# Fitting a minibinder to a Chitinimonas substrate-binding protein

How does a small helical protein grip a surface that mixes greasy side chains with exposed backbone? The nonpolar parts call for closely fitted packing, while the polar groups need partners to replace the water they lose. That is the problem posed by this site on a periplasmic substrate-binding protein from Chitinimonas.

Target sequence: MYRCLLALCLLCVAQAETLEVGAFSVAPWIIAAGNDKVSGALVDFYNQDVAPRAGVTLRWHGAVTVSRLVEDLRLGKLQFSPILTRTPERLQQLRFGNTLVTRFEPCLAVLPASPLKQLNRPEDLAGFTIGWTVGGKSPDFLDNPGINMDRTGVPEWELANLGKLRLGRIDAAYFSNPLTPLFFRPIASVQYRLVKIPVPPIALYPVYPPDTDPALVARMDKAIAKALSEGRLERHLSNYLPPE

Starting 66-residue binder: MDENLPLEEQFELFKKELKKRLKEKYGVDANAPMSVIFVAFMRFKRTGDIDEAVEWFADMQDYKPL

Predicted starting complex, target first:
């Protein structure tokens, strides 16, 4: 009887819910690895600390643009993504979890010779062309008539935009957080400095298709919150920062 | 590898060693995003285990051993 019960429990675990997971590139949290794969601190965090607690299996897809990610979640082609910014439009199209995963402090990368020394007002960016990615949410600070947004349409947008910066095709590269351009600095083949954008931090939440079972969202929220309270995300992130 | 070198120089040396080992063990010339090559380097720096870093990289690229 005891052995039969154990066998039945193992069979139940083998039928655990599988989530098709999508993400956009935001190194070092999510790193596009080519060949339909991703790595990064959030991949490790969700695989090691969240999925076992929530009783799910995660099947990661390769990185896509933010625009493609939102569409695939809306259509149910993907069942989960680890982080996304809430917007009024996205709240109407998608179901967000309630656990704040992390906050990002947005910045611009500029060439050393750039006339931009400090950013105080949107008018300081008059005439700038700023690189971002298709479907990415940028601060309202950048939504100004004198600012031209150049949105890169490839999943590996970070190095592409640093390449545009090197070639003078954009005046600044927008990053939702400073760790992304710092992560790329050893490999970007261009020198740049960071300028803080004077806006509140960007809150990031887990996200699901609109018709996702609320019970699944609740289990994921609980698992994420517990793992965050144990400092697990910061531990994984430290594996992707340059050694000191 | 000389851990006193600037990080960028250590990364260049790692890339040469990775290319050599991939050619020897998998018969391939690496053609992968620089970001994933850099992650393999960071794994090596953390563990001191070059074989693990190469195997992780090859798995991410679906390379098959010879």
């Amino acid at each position: 009887m005891y052995r039969c019960l154990l066998a039945l429990c193992l069979l139940c675990v083998a039928q655990a819910e599988t989530l098709e997971v999508g993400a956009f590139s935001v190194a070092p949290w999510i790193i596009a690895a080519g060949n339909d794969k991703v790595s990064g601190a959030l991949v490790d965090f969700y695989n090691q600390d969240v999925a076992p607690r929530a009783g799910v299996t995660l099947r990661w897809h390769g990185a896509v643009t933010v625009s493609r990610l939102v569409e695939d979640l809306r259509l149910g082609k993907l069942q989960f993504s680890p982080i996304l910014t809430r917007t009024p439009e996205r709240l109407q199209q998608l179901r967000f979890g309630n656990t704040l995963v992390t906050r990002f402090e947005p910045c611009l990368a500029v060439l050393p010779a750039s006339p931009l020394k400090q950013l105080n007002r949107p008018e300081d960016l008059a005439g700038f062309t700023i690189g971002w990615t298709v479907g990415g949410k940028s601060p309202d600070f950048l939504d100004n008539p004198g600012i031209n947004m150049d949105r890169t349409g490839v999943p590996e947008w970070e190095l592409a935009n640093l390449g545009k910066l090197r070639l003078g095709r954009i005046d600044a590269a927008y990053f939702s957080n400073p760790l992304t351009p710092l992560f790329f600095r050893p490999i970007a083949s261009v020198q740049y400095r960071l300028v803080k954008i004077p806006v509140p931090p960007i809150a990031l939440y887990p996200v699901y298709p609109p018709d996702t079972d609320p019970a699944l969202v609740a289990r994921m929220d609980k698992a994420i919150a517990k793992a965050l309270s144990e400092g697990r995300l910061e531990r994984h992130l430290s594996n992707y920062l340059p050694p000191e | 590898m000389d851990e006193n070198l600037p990080l960028e120089e250590q990364f260049e040396l790692f890339k040469k060693e990775l290319k050599k080992r991939l050619k020897e063990k998998y018969g391939v010339d690496a053609n992968a995003p620089m970001s994933v090559i850099f992650v393999a380097f960071m794994r090596f720096k953390r563990t001191g285990d070059i074989d693990e870093a190469v195997e992780w990289f090859a798995d991410m690229q679906d390379y098959k051993p010879l």

The binder's second helix lies across target Phe183, Pro186, Ile187 and Tyr240. Its first helix also reaches Pro186 and Ile187, while its third meets a strand around target Lys37. Every structure and verdict here comes from a computer model, with no laboratory measurement behind it. Each design is compared with the current lead, initially the starting sequence.

## I37F + V39I + M42R + M60E

What happens when two nonpolar side chains grow and two methionines become charged?

Prediction: The design comes out far behind, with no reliable docking. In the lead, binder Val39 rests against target Ile31 and Tyr240, and binder Met42 against Tyr240 and Leu241. Arginine may be costly in such greasy surroundings, though any of these mutations could contribute.

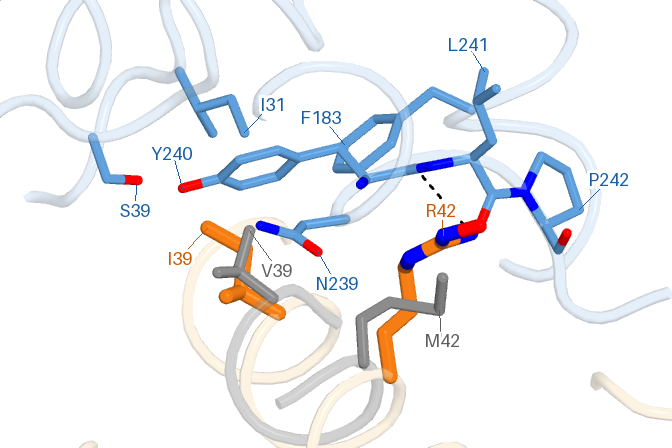
M42R and V39I near target Ile31, Tyr240 and Leu241, with old side chains gray, new ones orange and target residues blue. Each close-up shows one of several predicted models, with close polar atoms joined by dashes; the text follows the consensus of the predictions, so the two can differ.

## R21K + M42F + R46N

How does an aromatic ring at binder position 42 fare alongside two arginine replacements?

Prediction: The calculation disfavors it. Binder Arg21 has no steady target contact, so the direct changes concern Met42 and Arg46, which leans on target Asn239. The model cannot place this variant confidently, leaving the cause open.

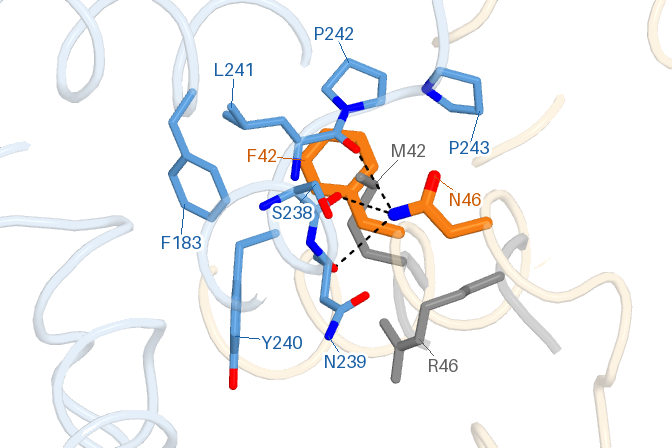
M42F and R46N beside target Phe183 and residues Ser238 through Pro243.

## L13V + M42F + R46N

What if the same pair comes with a smaller side chain in the first helix?

Prediction: Predicted binding is again reduced, and the placement uncertain. Binder Leu13 has no lasting contact with the target either, so the shared M42F + R46N pair seems a poor fit in this background.

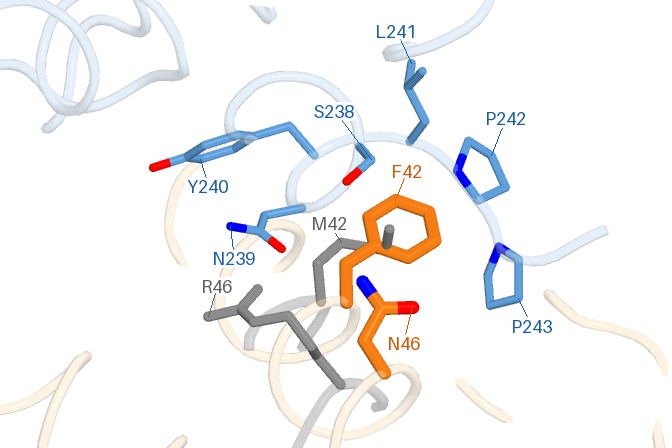
M42F and R46N with target residues Ser238 through Pro243.

## E8M + F11L + M34Y

Does it matter how nonpolar bulk is shared between the first two helices?

Prediction: This arrangement is strongly disfavored and yields no dependable pose. In the lead, binder Glu8 touches target Pro186, while Phe11 and Met34 both meet target Ile187. Shrinking one and enlarging the other may spoil their joint fit around that branched side chain.

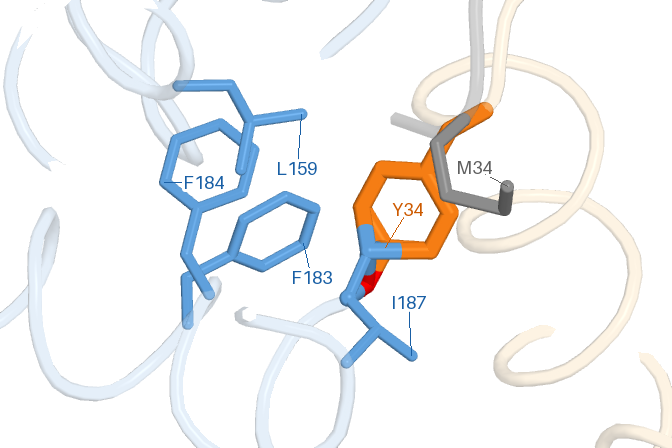
M34Y near target Leu159, Phe183, Phe184 and Ile187.

## S35P + V36S + D59L

What follows from putting proline and serine early in the second helix, and leucine in the third?

Prediction: The design falls behind, without a convincing placement. Binder Ser35 normally hydrogen-bonds to the backbone of target Ala32, and proline has no donor to offer. Serine also presents less nonpolar surface than binder Val36 does to target Ala33. The bond from binder Asp59 to target Lys37 uses the binder's backbone, so leucine need not break it.

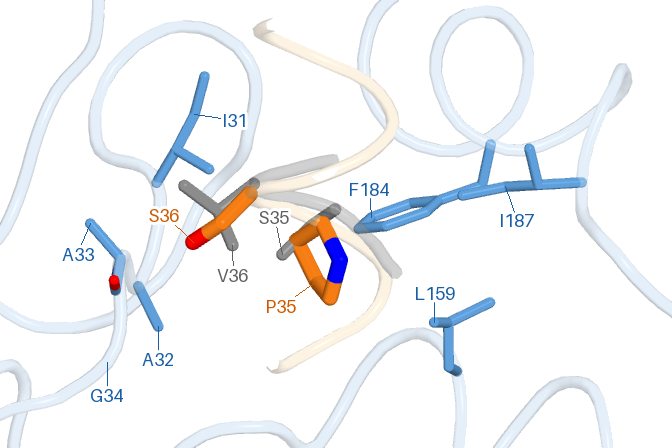
S35P and V36S near target Ile31, Ala32, Ala33 and Phe184.

## F38A + M42F + Q61M

What if the binder's phenylalanine moves one helical turn along, and a glutamine becomes methionine?

Prediction: This design comes out far ahead and becomes the current lead. Binder Phe38 covered target Phe183, Pro186 and Ile187; alanine keeps just Ile187. The new Phe42 takes over Phe183 and Pro186 and extends across Leu241, Pro242 and Pro243, whose nonpolar surfaces suit a flat ring.

Binder Met61 gives up glutamine's hydrogen bonds to target Ala33 and Asn35, while binder Arg46 gains one to the Leu241 backbone. Since M42F fared worse with Phe38 present, the alanine plausibly makes room for the new arrangement, though no design isolates that effect.

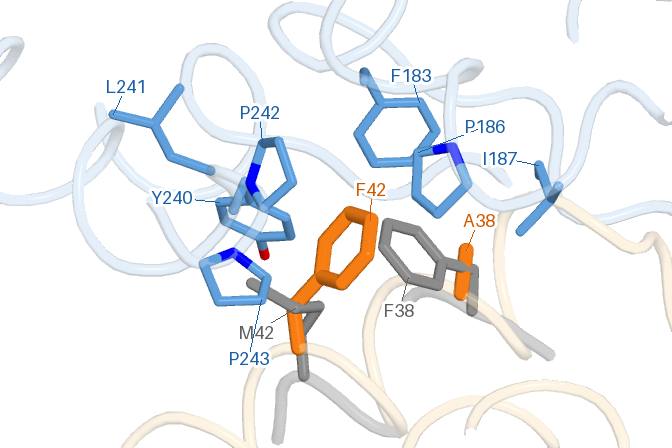
M42F and F38A among target Phe183, Pro186, Ile187 and Tyr240 through Pro243.

## V39A + R43K + R46N

How do three shorter side chains along the second helix fare?

Prediction: The calculation favors them, and all three carry forward. Binder Ala39 retains valine's contacts with target Phe183 and Tyr240. Where Arg43 only grazed target Asn239, Lys43 forms a backbone-to-backbone hydrogen bond with it and lies against Tyr240.

Binder Asn46 keeps arginine's bonds to the backbones of target Ser238 and Leu241, drops the one to Asn239 and meets Pro243. Smaller residues may let the helix settle closer. R46N appeared in losing designs earlier, so its value seems to depend on context.

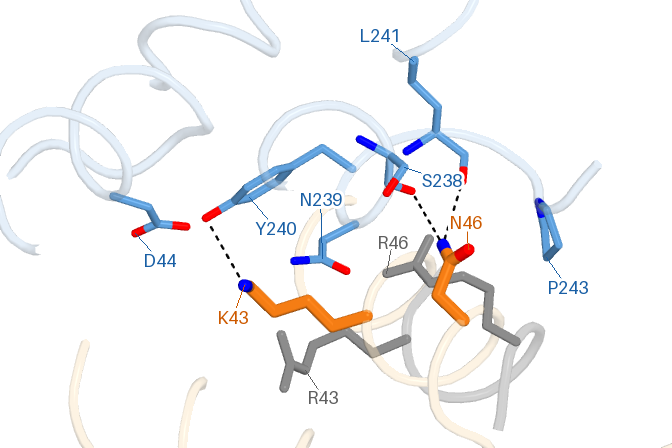
R46N and R43K beside target Ser238, Asn239, Tyr240, Leu241 and Pro243.

## F42M + N46K + M60Q

What does restoring methionine at position 42 do, together with a new lysine and glutamine?

Prediction: Predicted binding is reduced. Binder Met42 keeps most of the ring's partners but misses target Leu241. Lys46 bonds to target Ser238 and Asn239, giving up the Leu241 backbone and Pro243, and Gln60 only brushes the target Ser39 that Met60 rested on. Losing hold of Leu241 is a plausible cost.

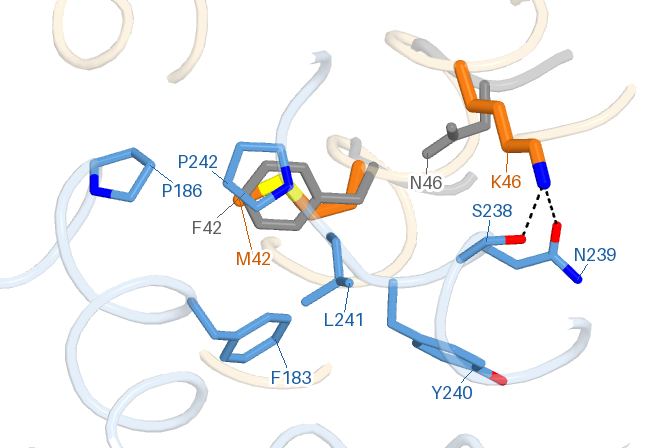
F42M and N46K near target Phe183, Pro186, Ser238, Asn239 and Leu241.

## L7K + E8G + M34Y + M61F

What happens with lysine and glycine in the first helix and new rings in the other two?

Prediction: The design lands far behind, and the model finds no secure pose. Glycine removes the binder Glu8 side chain from target Pro186 and may loosen the helix. Tyrosine again replaces the flexible Met34 beside target Ile187, although the effects cannot be separated.

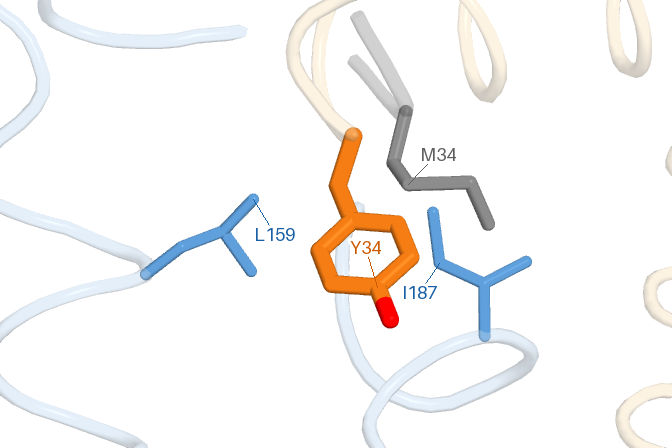
M34Y with target Leu159 and Ile187.

## E8K + F42Y + D62A

How does the binder respond to an added hydroxyl and the removal of two acids?

Prediction: The calculation disfavors this by a wide margin. Yet binder Tyr42 keeps phenylalanine's partners and hydrogen-bonds to the target Phe183 backbone, while Lys8 stays on Pro186 and bonds to the Ala188 backbone. The clear loss is binder Asp62's salt bridge with target Lys37. The contacts alone do not account for so large a drop.

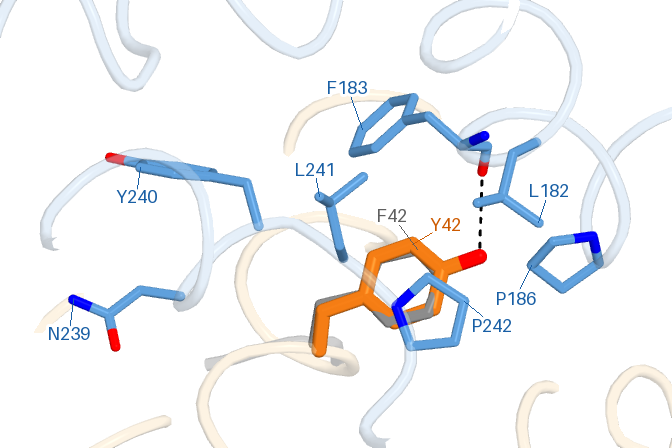
F42Y among target Phe183, Pro186, Tyr240, Leu241 and Pro242.

## F11Y + F42H + K45M + D59L

What if two phenylalanines become more polar rings while two charged residues turn nonpolar?

Prediction: Predicted binding falls sharply, with no trustworthy placement. The lead's Phe11 covers target Pro186 and Ile187, its Phe42 spans Phe183 to Pro242, and its Lys45 touches Pro243. Polar ring atoms may be poorly compensated on these largely nonpolar surfaces.

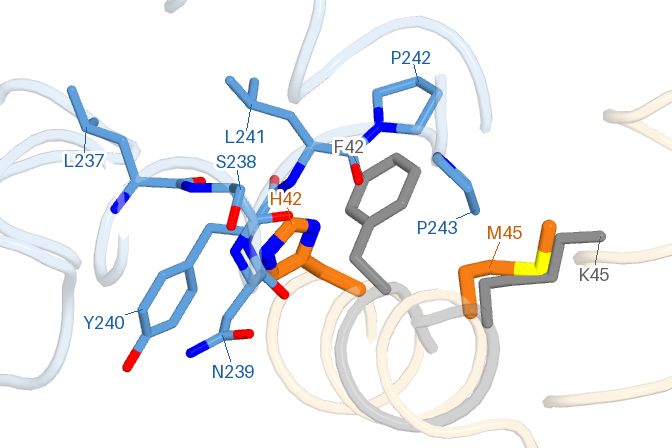
F42H and K45M, overlaid on the earlier design's pose, with target Leu237 through Pro243.

## F42Y + K43E + K45E + D59K

How does tyrosine at position 42 fare with three charge reversals?

Prediction: The design comes out well behind, and it docks differently. Binder Glu43 leaves target Asn239 and Tyr240 for a salt bridge with Arg185. Tyr42 loses Pro186 and picks up Leu179 and Leu182, while Glu45 touches Pro242 in place of Pro243. The reversed charges may steer the helix into this less favored position.

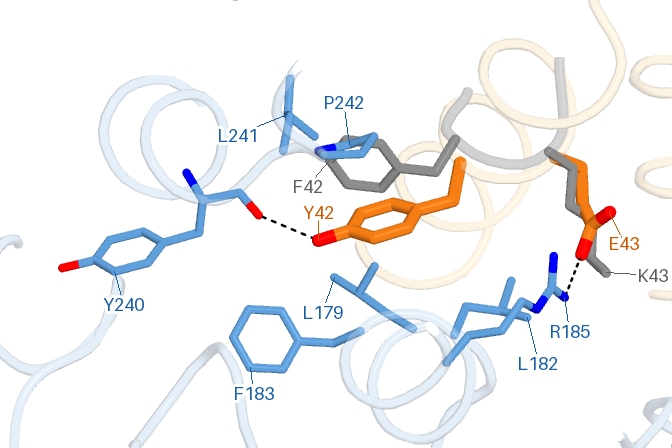
F42Y and K43E near target Leu179, Leu182, Phe183 and Arg185, with the old binder overlaid on the new pose.

## F11L + M34I + M61F

What comes of exchanging three hydrophobic residues for other hydrophobic ones?

Prediction: They are heavily disfavored, and the docking becomes uncertain. Binder Met61 only skims the target, so the likelier trouble is again at Phe11 and Met34, around target Ile187. Shape appears to matter here as well as greasiness.

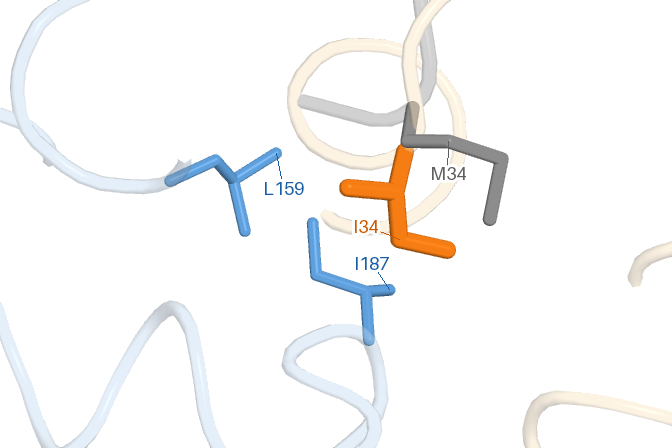
M34I, overlaid on the earlier design's pose, with target Leu159 and Ile187.

## L13V + N31D + P33A + F57L

What is the effect of two loop mutations and two smaller hydrophobic residues in the helices?

Prediction: Predicted binding is improved, making this the current lead. Binder positions 13, 31 and 57 have no steady target contact before or after. Binder Pro33 sat against target Ala33; its replacement only brushes that residue, Ala32 and Glu156. The contacts leave the gain unexplained, though a subtle change in the binder's own fold is possible.

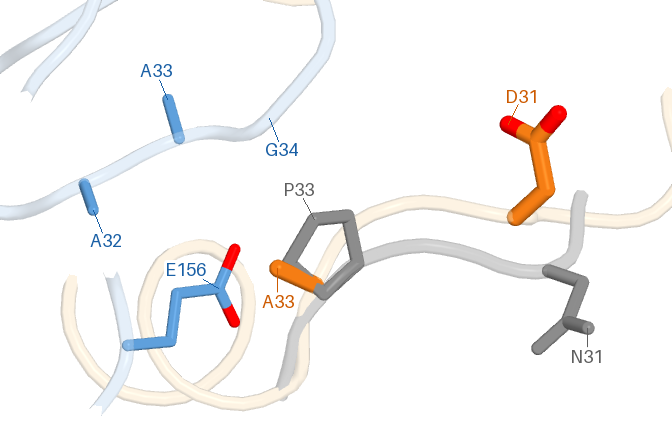
P33A and N31D near target Ala32, Ala33, Gly34 and Glu156.

## F11Y + F41M + F42L

What happens when three binder phenylalanines are replaced together?

Prediction: The design trails far behind and lacks a reliable pose. In the lead, Phe11, Phe41 and Phe42 all touch target Pro186. Aromatic faces pack well against proline, and exchanging two for aliphatic chains may dismantle that cluster.

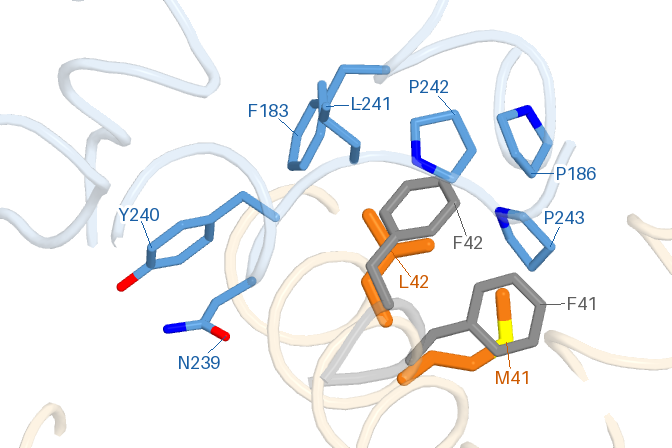
F42L and F41M near target Phe183, Pro186 and Asn239 through Pro243.

## L7V + E8W + M34F

How do two added aromatic rings and a shortened leucine fare?

Prediction: Predicted binding is greatly reduced, with no settled placement. Binder Leu7 and Glu8 both touch target Pro186 in the lead. Valine may fall short where tryptophan crowds, and binder Met34 is once more removed from target Ile187.

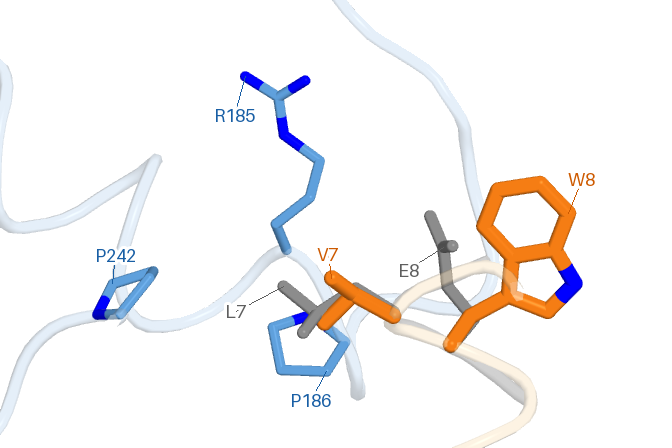
E8W and L7V, overlaid on the earlier design's pose, with target Arg185, Pro186 and Pro242.

## The resulting binder

The best design combines F38A + M42F + Q61M, V39A + R43K + R46N and L13V + N31D + P33A + F57L. It comes out far ahead of the start in the prediction, with a confidently modelled interface.

Final sequence: MDENLPLEEQFEVFKKELKKRLKEKYGVDADAAMSVIAAAFFKFKNTGDIDEAVEWLADMMDYKPL

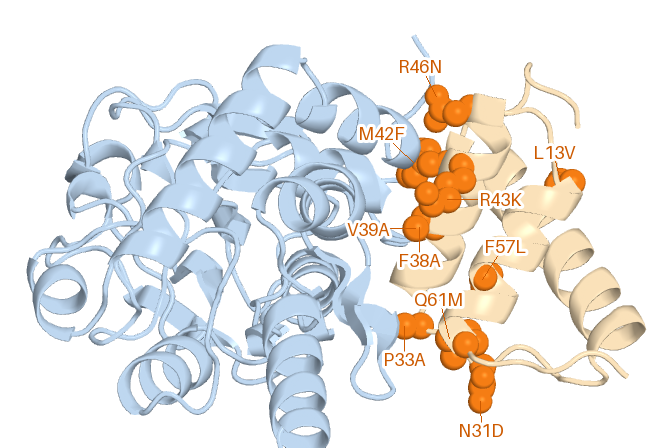
The final complex, with the target pale blue, the binder pale orange and side chains that differ from the start shown as orange spheres.

## What this target wants

The predictions favor phenylalanine at binder position 42, spanning target Phe183, Pro186, Tyr240, Leu241 and Pro242, with small alanines nearby at 38 and 39. Binder Leu7, Glu8, Phe11 and Phe41 surround target Pro186, while Phe11 and the flexible Met34 cover Ile187.

At the edges, the favored binder offers polar partners: Ser35 for the target Ala32 backbone, Lys43 for Asn239 and Tyr240, Asn46 for the Ser238 and Leu241 backbones, and Asp62 for Lys37.

The calculations argue against replacing binder Phe11, Met34 or Phe42, keeping large rings at both 38 and 42, or making positions 43 and 45 acidic. Because every design changes several residues, these preferences are best supported in combination.